The binder, a nanobody, covers a largely helical surface of an IDEAL domain-containing protein from Bacillaceae, where hydrophobic side chains lie among charged and polar ones. All structures and binding effects described here are computed predictions, not experimental measurements.

Target sequence: MKRHLLNSPQSDESSIHSLLAEMILDEALLNFRKEKIEQEIDRALCEKNKDDFLRLCKELNELHRQYGYTM

Starting binder sequence: EVQLVESGGGLVQPGGSLRLSCAASGFTFSFFPMSWVRQAPGKGLEWVATITGSGRATDYVDSVKGRFTISRDNAKKSLYLQMNSLRAEDTAVYYCAKNNGGGGEFDSRGQGTLVTVSS

Predicted complex (target, then binder):
Amino acid sequence: MKRHLLNSPQSDESSIHSLLAEMILDEALLNFRKEKIEQEIDRALCEKNKDDFLRLCKELNELHRQYGYTM
Amino acid sequence: EVQLVESGGGLVQPGGSLRLSCAASGFTFSFFPMSWVRQAPGKGLEWVATITGSGRATDYVDSVKGRFTISRDNAKKSLYLQMNSLRAEDTAVYYCAKNNGGGGEFDSRGQGTLVTVSS
Repeated sequence: MKRHLLNSPQSDESSIHSLLAEMILDEALLNFRKEKIEQEIDRALCEKNKDDFLRLCKELNELHRQYGYTM
Repeated sequence: EVQLVESGGGLVQPGGSLRLSCAASGFTFSFFPMSWVRQAPGKGLEWVATITGSGRATDYVDSVKGRFTISRDNAKKSLYLQMNSLRAEDTAVYYCAKNNGGGGEFDSRGQGTLVTVSS
């Protein structure tokens, strides 16, 4: 079991900056993955590739679920 | 929860036009491809058209190509189907559906809106 150790105010401020940086990176990665999947979906629809289209829609559902993306 | 509400159906003469709307809520609308499907009386579901989340790509069943146009407005979370040159065989309940592009499984669909094409 870990004990919570409270550090100096600078340690708390550093932890907040690290958390914010992780949130910004996670959002950027989500948007990149979403755009790549969307490009593949556009291609699959134009090529009438139903198997790819359905697979890519499932990947998009999983991405949405994994990151809790809500609008 | 996912909610899809279709509207705009009605009675129209052959050769007429209608515009169907679908209001979406409960999910990130812009993320997903959207489709229109229809069910004629006594028949199974027929896929009509699909548009990708970005709106960049569309596809249609052959019987409606050149007559129907699918579109979306992601800011309004709305899907549309412009139906021109309507024929008696277009008579059906039209459903807005999430995710599917050519038949097969649909994640969700609404209650439908009835389109009747009759003299």

Numbering is sequential along each chain, not by antibody convention. Initially, the binder's CDR1 loop lies against target Phe53, Cys57, Leu60 and His64, CDR2 covers Asp42 and Leu45, and CDR3 hydrogen-bonds to Lys50 and Asn61. Each variant is made from, and compared with, the best design so far, called the parent sequence.

The variant with F31N and N99H is predicted to bind less tightly than the parent sequence. In the parent, CDR1 Phe31 rests against target Lys34, Leu60 and His64, and CDR3 Asn99 hydrogen-bonds to target Asn61. The variant cannot be placed reliably, so lost aromatic packing and a disturbed hydrogen bond are only possible causes. Neither edit is kept.

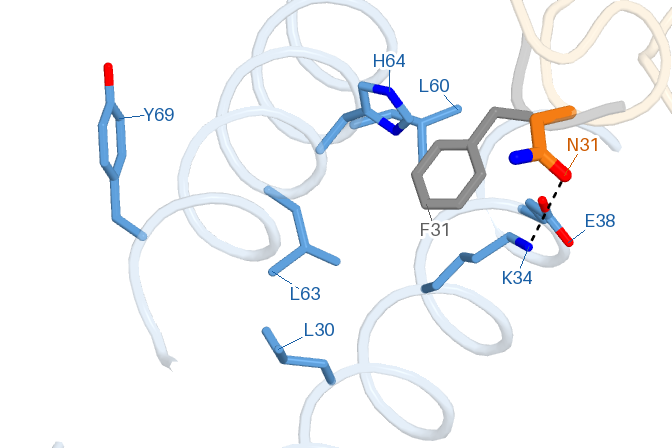
F31N beside target Lys34, Leu60 and His64, with the old side chain gray, the new one orange and target residues blue. Only one of the repeated predictions is pictured each time, with dashes for its possible hydrogen bonds; the text counts only contacts that most of the models share.

Setting T58I and N100Y against the parent sequence, the predicted advantage goes to the variant. Before and after, CDR2 position 58 only grazes target Leu45, and CDR3 position 100 only grazes Phe53, so their own contacts do not explain the gain. Elsewhere, binder Lys98 gains a hydrogen bond to target Asn61, and binder Asn99 settles against Cys57. Both edits are carried forward.

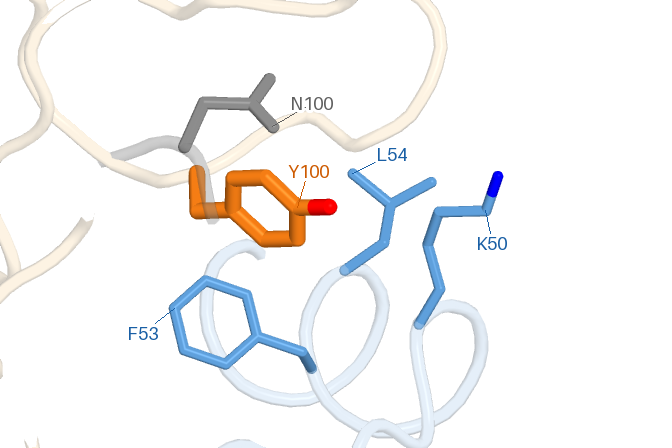
N100Y with target Lys50, Phe53 and Leu54.

With F31Y and Y100V, the binder likely ranks far below the parent sequence. The first edit adds a hydroxyl to the ring lying against target Lys34, Leu60 and His64, and the second shrinks a side chain that hardly reaches target Phe53. No dependable structure emerges to show which edit, or whether the pairing, is responsible. Both are dropped.

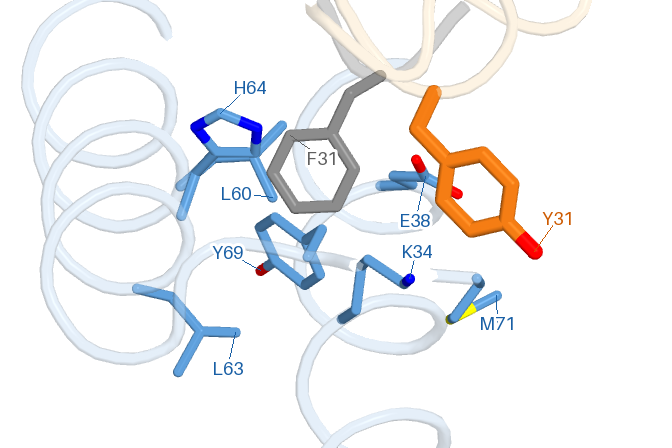
F31Y with target Lys34, Glu38, Leu60 and His64.

P33Y with E105D probably makes a much worse binder. CDR1 Pro33 sits against target Phe53 and Cys57, whereas CDR3 Glu105 merely brushes Leu54. A tyrosine may be too large for the proline's place or may reshape the loop, but the variant's placement is uncertain and the edits are not separated. The parent sequence stands.

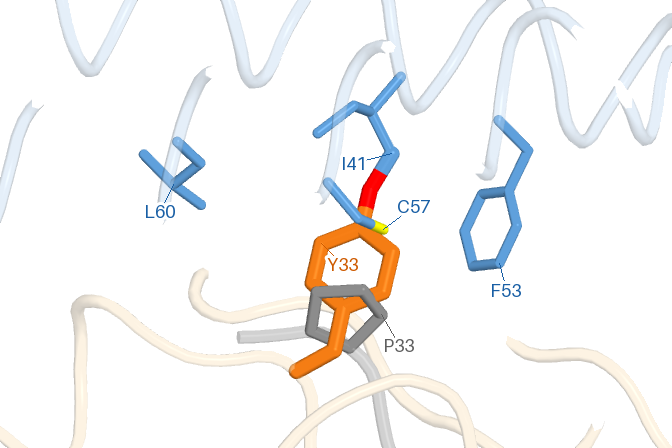
P33Y with target Ile41, Phe53, Cys57 and Leu60.

The computed binding call for G101Y is a gain. The CDR3 glycine has only marginal contact with target Leu54, while the tyrosine lies against target Leu45, Lys48, Lys50 and Phe53. Its ring plausibly covers hydrophobic surface that glycine leaves open, including the aliphatic stems of the lysines. The edit is kept, although binder Asp107 loses its hydrogen bond to target Asn61.

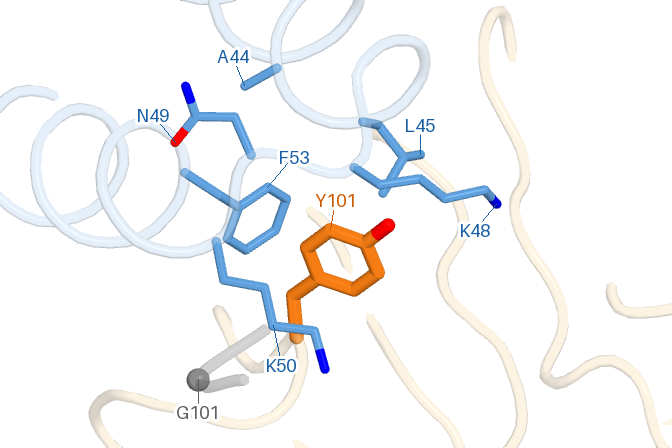
G101Y with target Leu45, Lys48, Lys50 and Phe53, the old binder laid onto the new pose.

On this prediction, R56N with Y100V would leave binding about the same. CDR2 Arg56 forms salt bridges with target Glu35 and Asp42, whereas the asparagine scarcely reaches Asp42. A new hydrogen bond from binder Ser54 to Asp42 may compensate. Val100 is as peripheral to target Phe53 as the tyrosine, so Y100V can be tolerated in this setting. Neither edit is adopted.

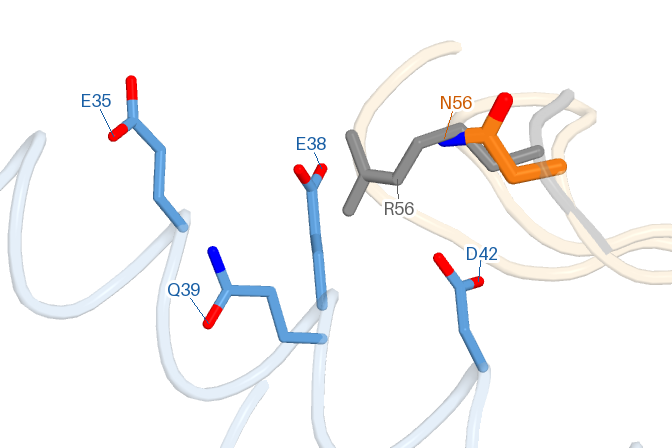
R56N with target Glu35, Glu38, Gln39 and Asp42.

The Y100A variant is modelled to bind about as tightly as the parent sequence. Alanine, like tyrosine, only skims target Phe53, which suggests that the ring at binder position 100 contributes little here, unlike its neighbor at 101. Tyr100 stays.

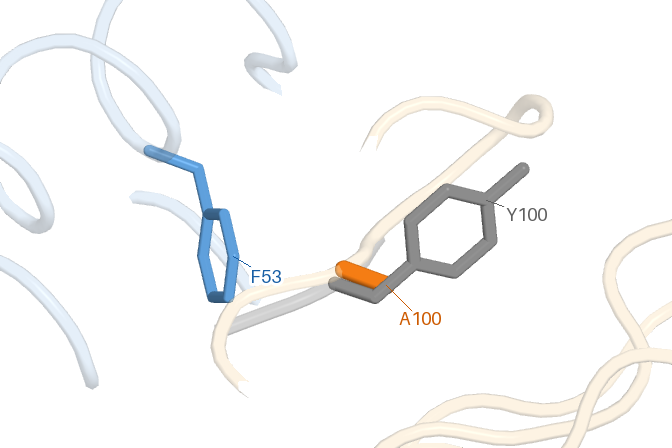
Y100A with target Phe53.

Between the variant with T28W and T50V and the parent sequence, the computed advantage lies with the variant. CDR1 Thr28 offers just a hydrogen bond to target His64. Trp28 makes a backbone hydrogen bond to that residue and spreads across target Lys34, Leu60, Leu63, His64, Tyr67, Gly68 and Met71, a largely nonpolar patch suited to an indole. Nearby, binder Phe31 leaves Leu60 and His64 for Glu38, and binder Phe27 meets His64.

In CDR2, Val50 retains threonine's contacts with target Leu45 and Phe53 while exchanging a hydroxyl for a methyl. The tryptophan changes the contacts more, but either edit could contribute, and both are carried forward.

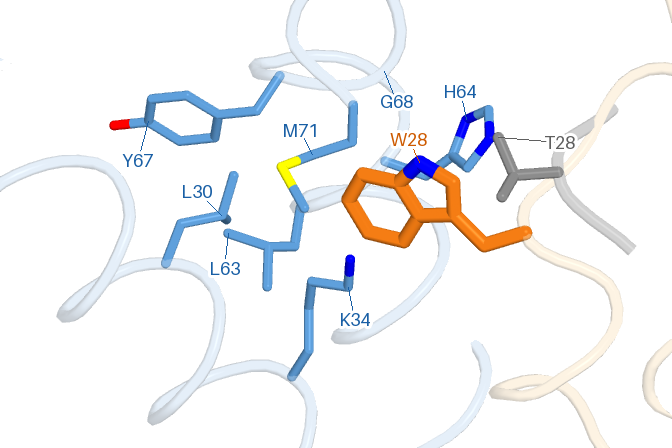
T28W with target Lys34, Leu63, His64, Tyr67 and Met71.

With A57Y and D59Q, both in CDR2, the binder is expected to rank below the parent sequence. Ala57 fits against target Asp42 and Leu45, while tyrosine contacts Leu45 and Cys46. Gln59 replaces the salt bridge to target Lys48 with a hydrogen bond to the Leu45 backbone. Bulk at 57, the lost charge pair or their combination may be the cost. Both edits are discarded.

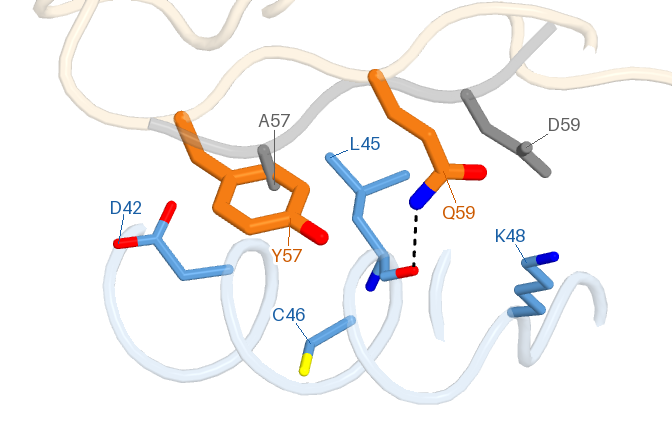
A57Y and D59Q with target Asp42, Leu45, Cys46 and Lys48.

F32L with Y101I is predicted to give a far worse binder. CDR1 Phe32 spans target Leu60, Asn61 and His64, but leucine reaches only Leu60. Likewise, Ile101 holds target Lys50 and Phe53 but gives up Leu45 and Lys48. Hydrophobicity alone appears not to replace a broad ring at one or both sites, and the aromatic residues remain.

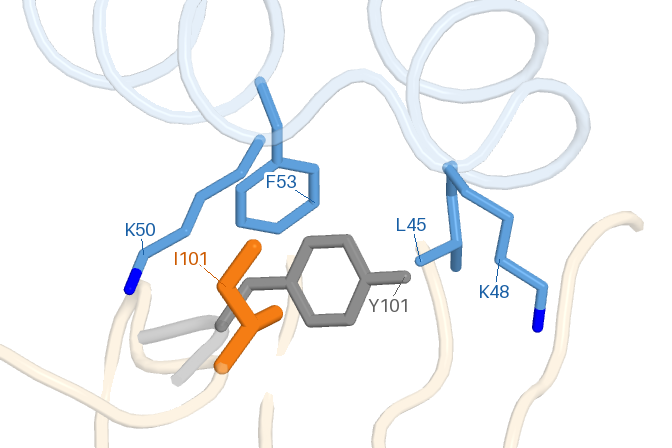
Y101I with target Leu45, Lys48, Lys50 and Phe53.

For V50W with K98H, the computed call is a large loss. In the parent sequence, Val50 abuts target Leu45 and Phe53, and CDR3 Lys98 hydrogen-bonds to target Asn61. Tryptophan could overcrowd the first site and histidine could fall short of the second, though there is no trustworthy complex to check. Neither is retained.

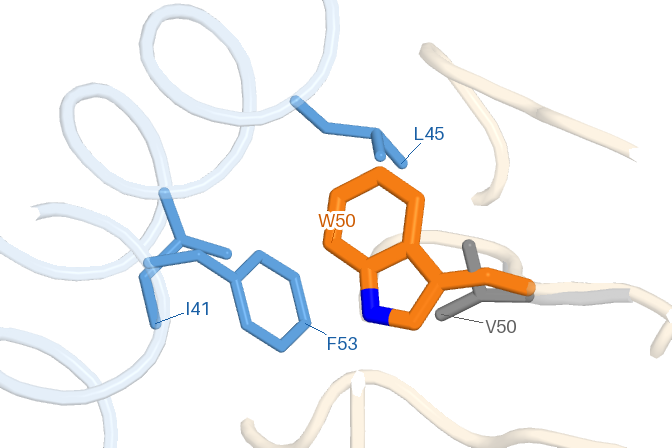
V50W with target Ile41, Leu45 and Phe53, the variant laid onto the earlier design's pose.

As modelled, F31Y with V50I would make binding little different. Tyr31 keeps contact with target Lys34 and Glu38, though not Glu35, and Ile50 meets target Leu45 and Phe53 as valine does. The contrast with the earlier F31Y variant may reflect the different partner edit, or the ring's more polar surroundings now that Trp28 is present. The parent sequence is unchanged.

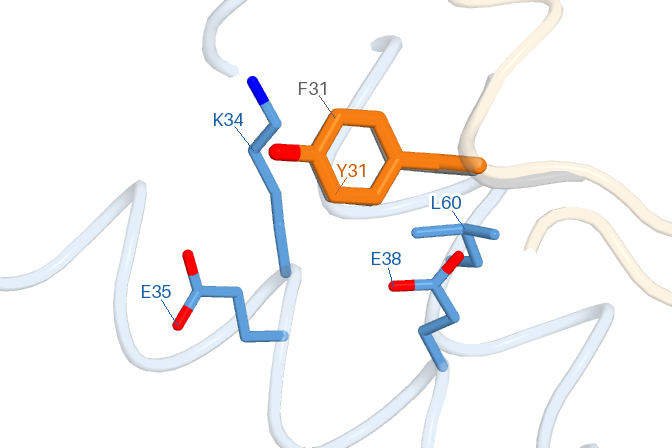
F31Y with target Lys34, Glu35, Glu38 and Leu60.

The complex with the D59L variant is predicted to be about as tight as that with the parent sequence. The salt bridge to target Lys48 gives way to leucine packing against the same residue. The charge pair therefore seems replaceable, and its loss alone is unlikely to explain the result for A57Y with D59Q. Asp59 stays.

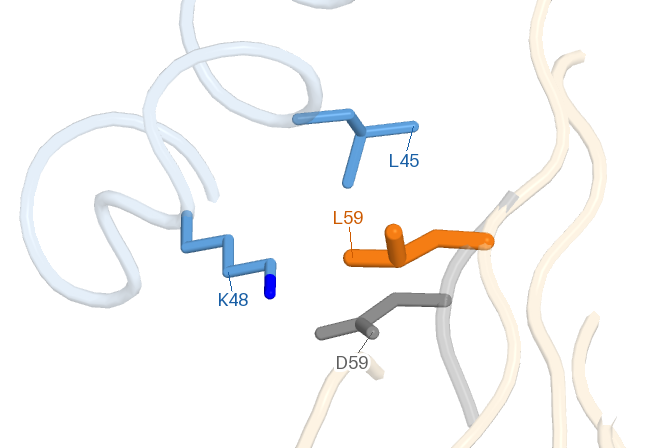
D59L with target Leu45 and Lys48.

Weighing W28T and Y101G against the parent sequence gives the parent a large predicted advantage. Thr28 is left with a hydrogen bond to target His64, Gly101 hardly meets target Leu54, and the binder shifts on the target. Because Val50 is still present, this double reversion supports the joint importance of the two rings. It is not adopted.

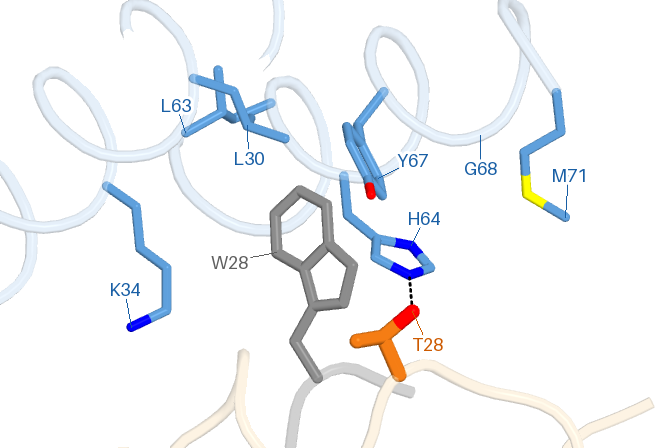
W28T with target Lys34, Leu63, His64, Tyr67 and Met71.

With F32T and D59Y, the binder likely falls far below the parent sequence. The edits remove the ring lying on target Leu60, Asn61 and His64 and the charge paired with Lys48, and the new contacts cannot be established. Since position 59 tolerates leucine and both variants lacking Phe32 fare badly, F32T is the stronger suspect, although it is not isolated. Both edits are dropped.

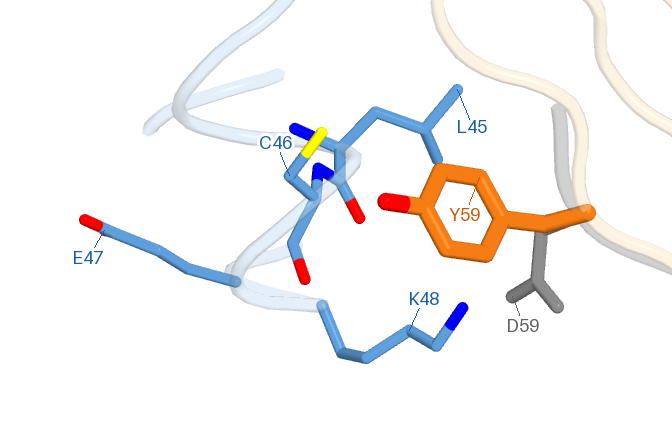
D59Y with target Leu45, Cys46, Glu47 and Lys48, the variant laid onto the earlier design's pose.

P33M with A57I is expected to yield a much poorer binder. In the parent sequence, Pro33 nestles against target Ile41, Phe53 and Cys57, and Ala57 against Asp42 and Leu45. The variant has no well-defined binding mode. Limited room would fit this result and the earlier tyrosine edits at both positions, but neither position is changed alone. Neither edit is kept.

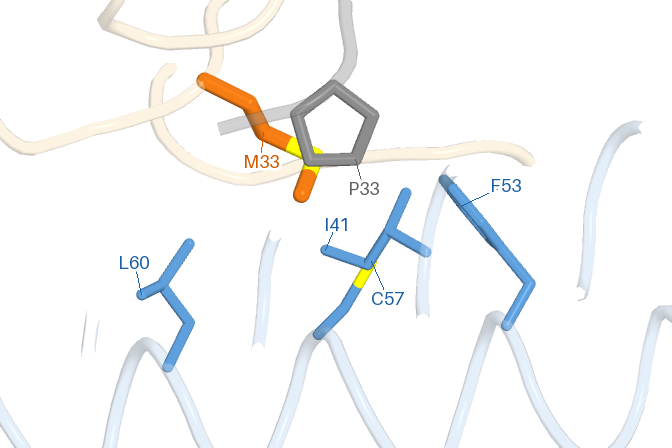
P33M with target Ile41, Phe53, Cys57 and Leu60.

The best design overall carries T28W, T50V, T58I, N100Y and G101Y. It is predicted to bind far better than the starting nanobody, with a confidently modelled interface.

Final binder sequence: EVQLVESGGGLVQPGGSLRLSCAASGFWFSFFPMSWVRQAPGKGLEWVAVITGSGRAIDYVDSVKGRFTISRDNAKKSLYLQMNSLRAEDTAVYYCAKNYYGGGEFDSRGQGTLVTVSS

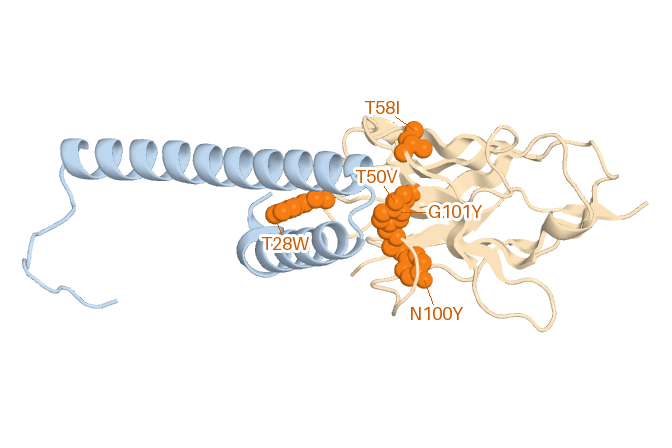
The whole final complex, with the target pale blue, the binder pale orange and side chains that differ from the start as orange spheres.

The predictions favor a binder that lays broad aromatic side chains on two patches of this target: Trp28 on the stretch from Leu60 to Met71, and Tyr101 among Leu45, Lys48, Lys50 and Phe53. They also favor retaining binder Phe32 against target Leu60, Asn61 and His64, compact residues such as Pro33 and Ala57, and valine or isoleucine at 50. Polar contacts accompany this packing, from binder Thr52, Ser54 and Arg56 to target Asp42, and from binder Lys98, Asn99 and Asp107 to target Asn61.

Binder positions 56, 59 and 100 accept some substitutions, and position 31 accepts phenylalanine or tyrosine in the Trp28 background. The predictions disfavor removing the rings at 28, 32 and 101, enlarging 33 or 57, and combining V50W with K98H or F31N with N99H, with the caution that these losses all come from paired edits.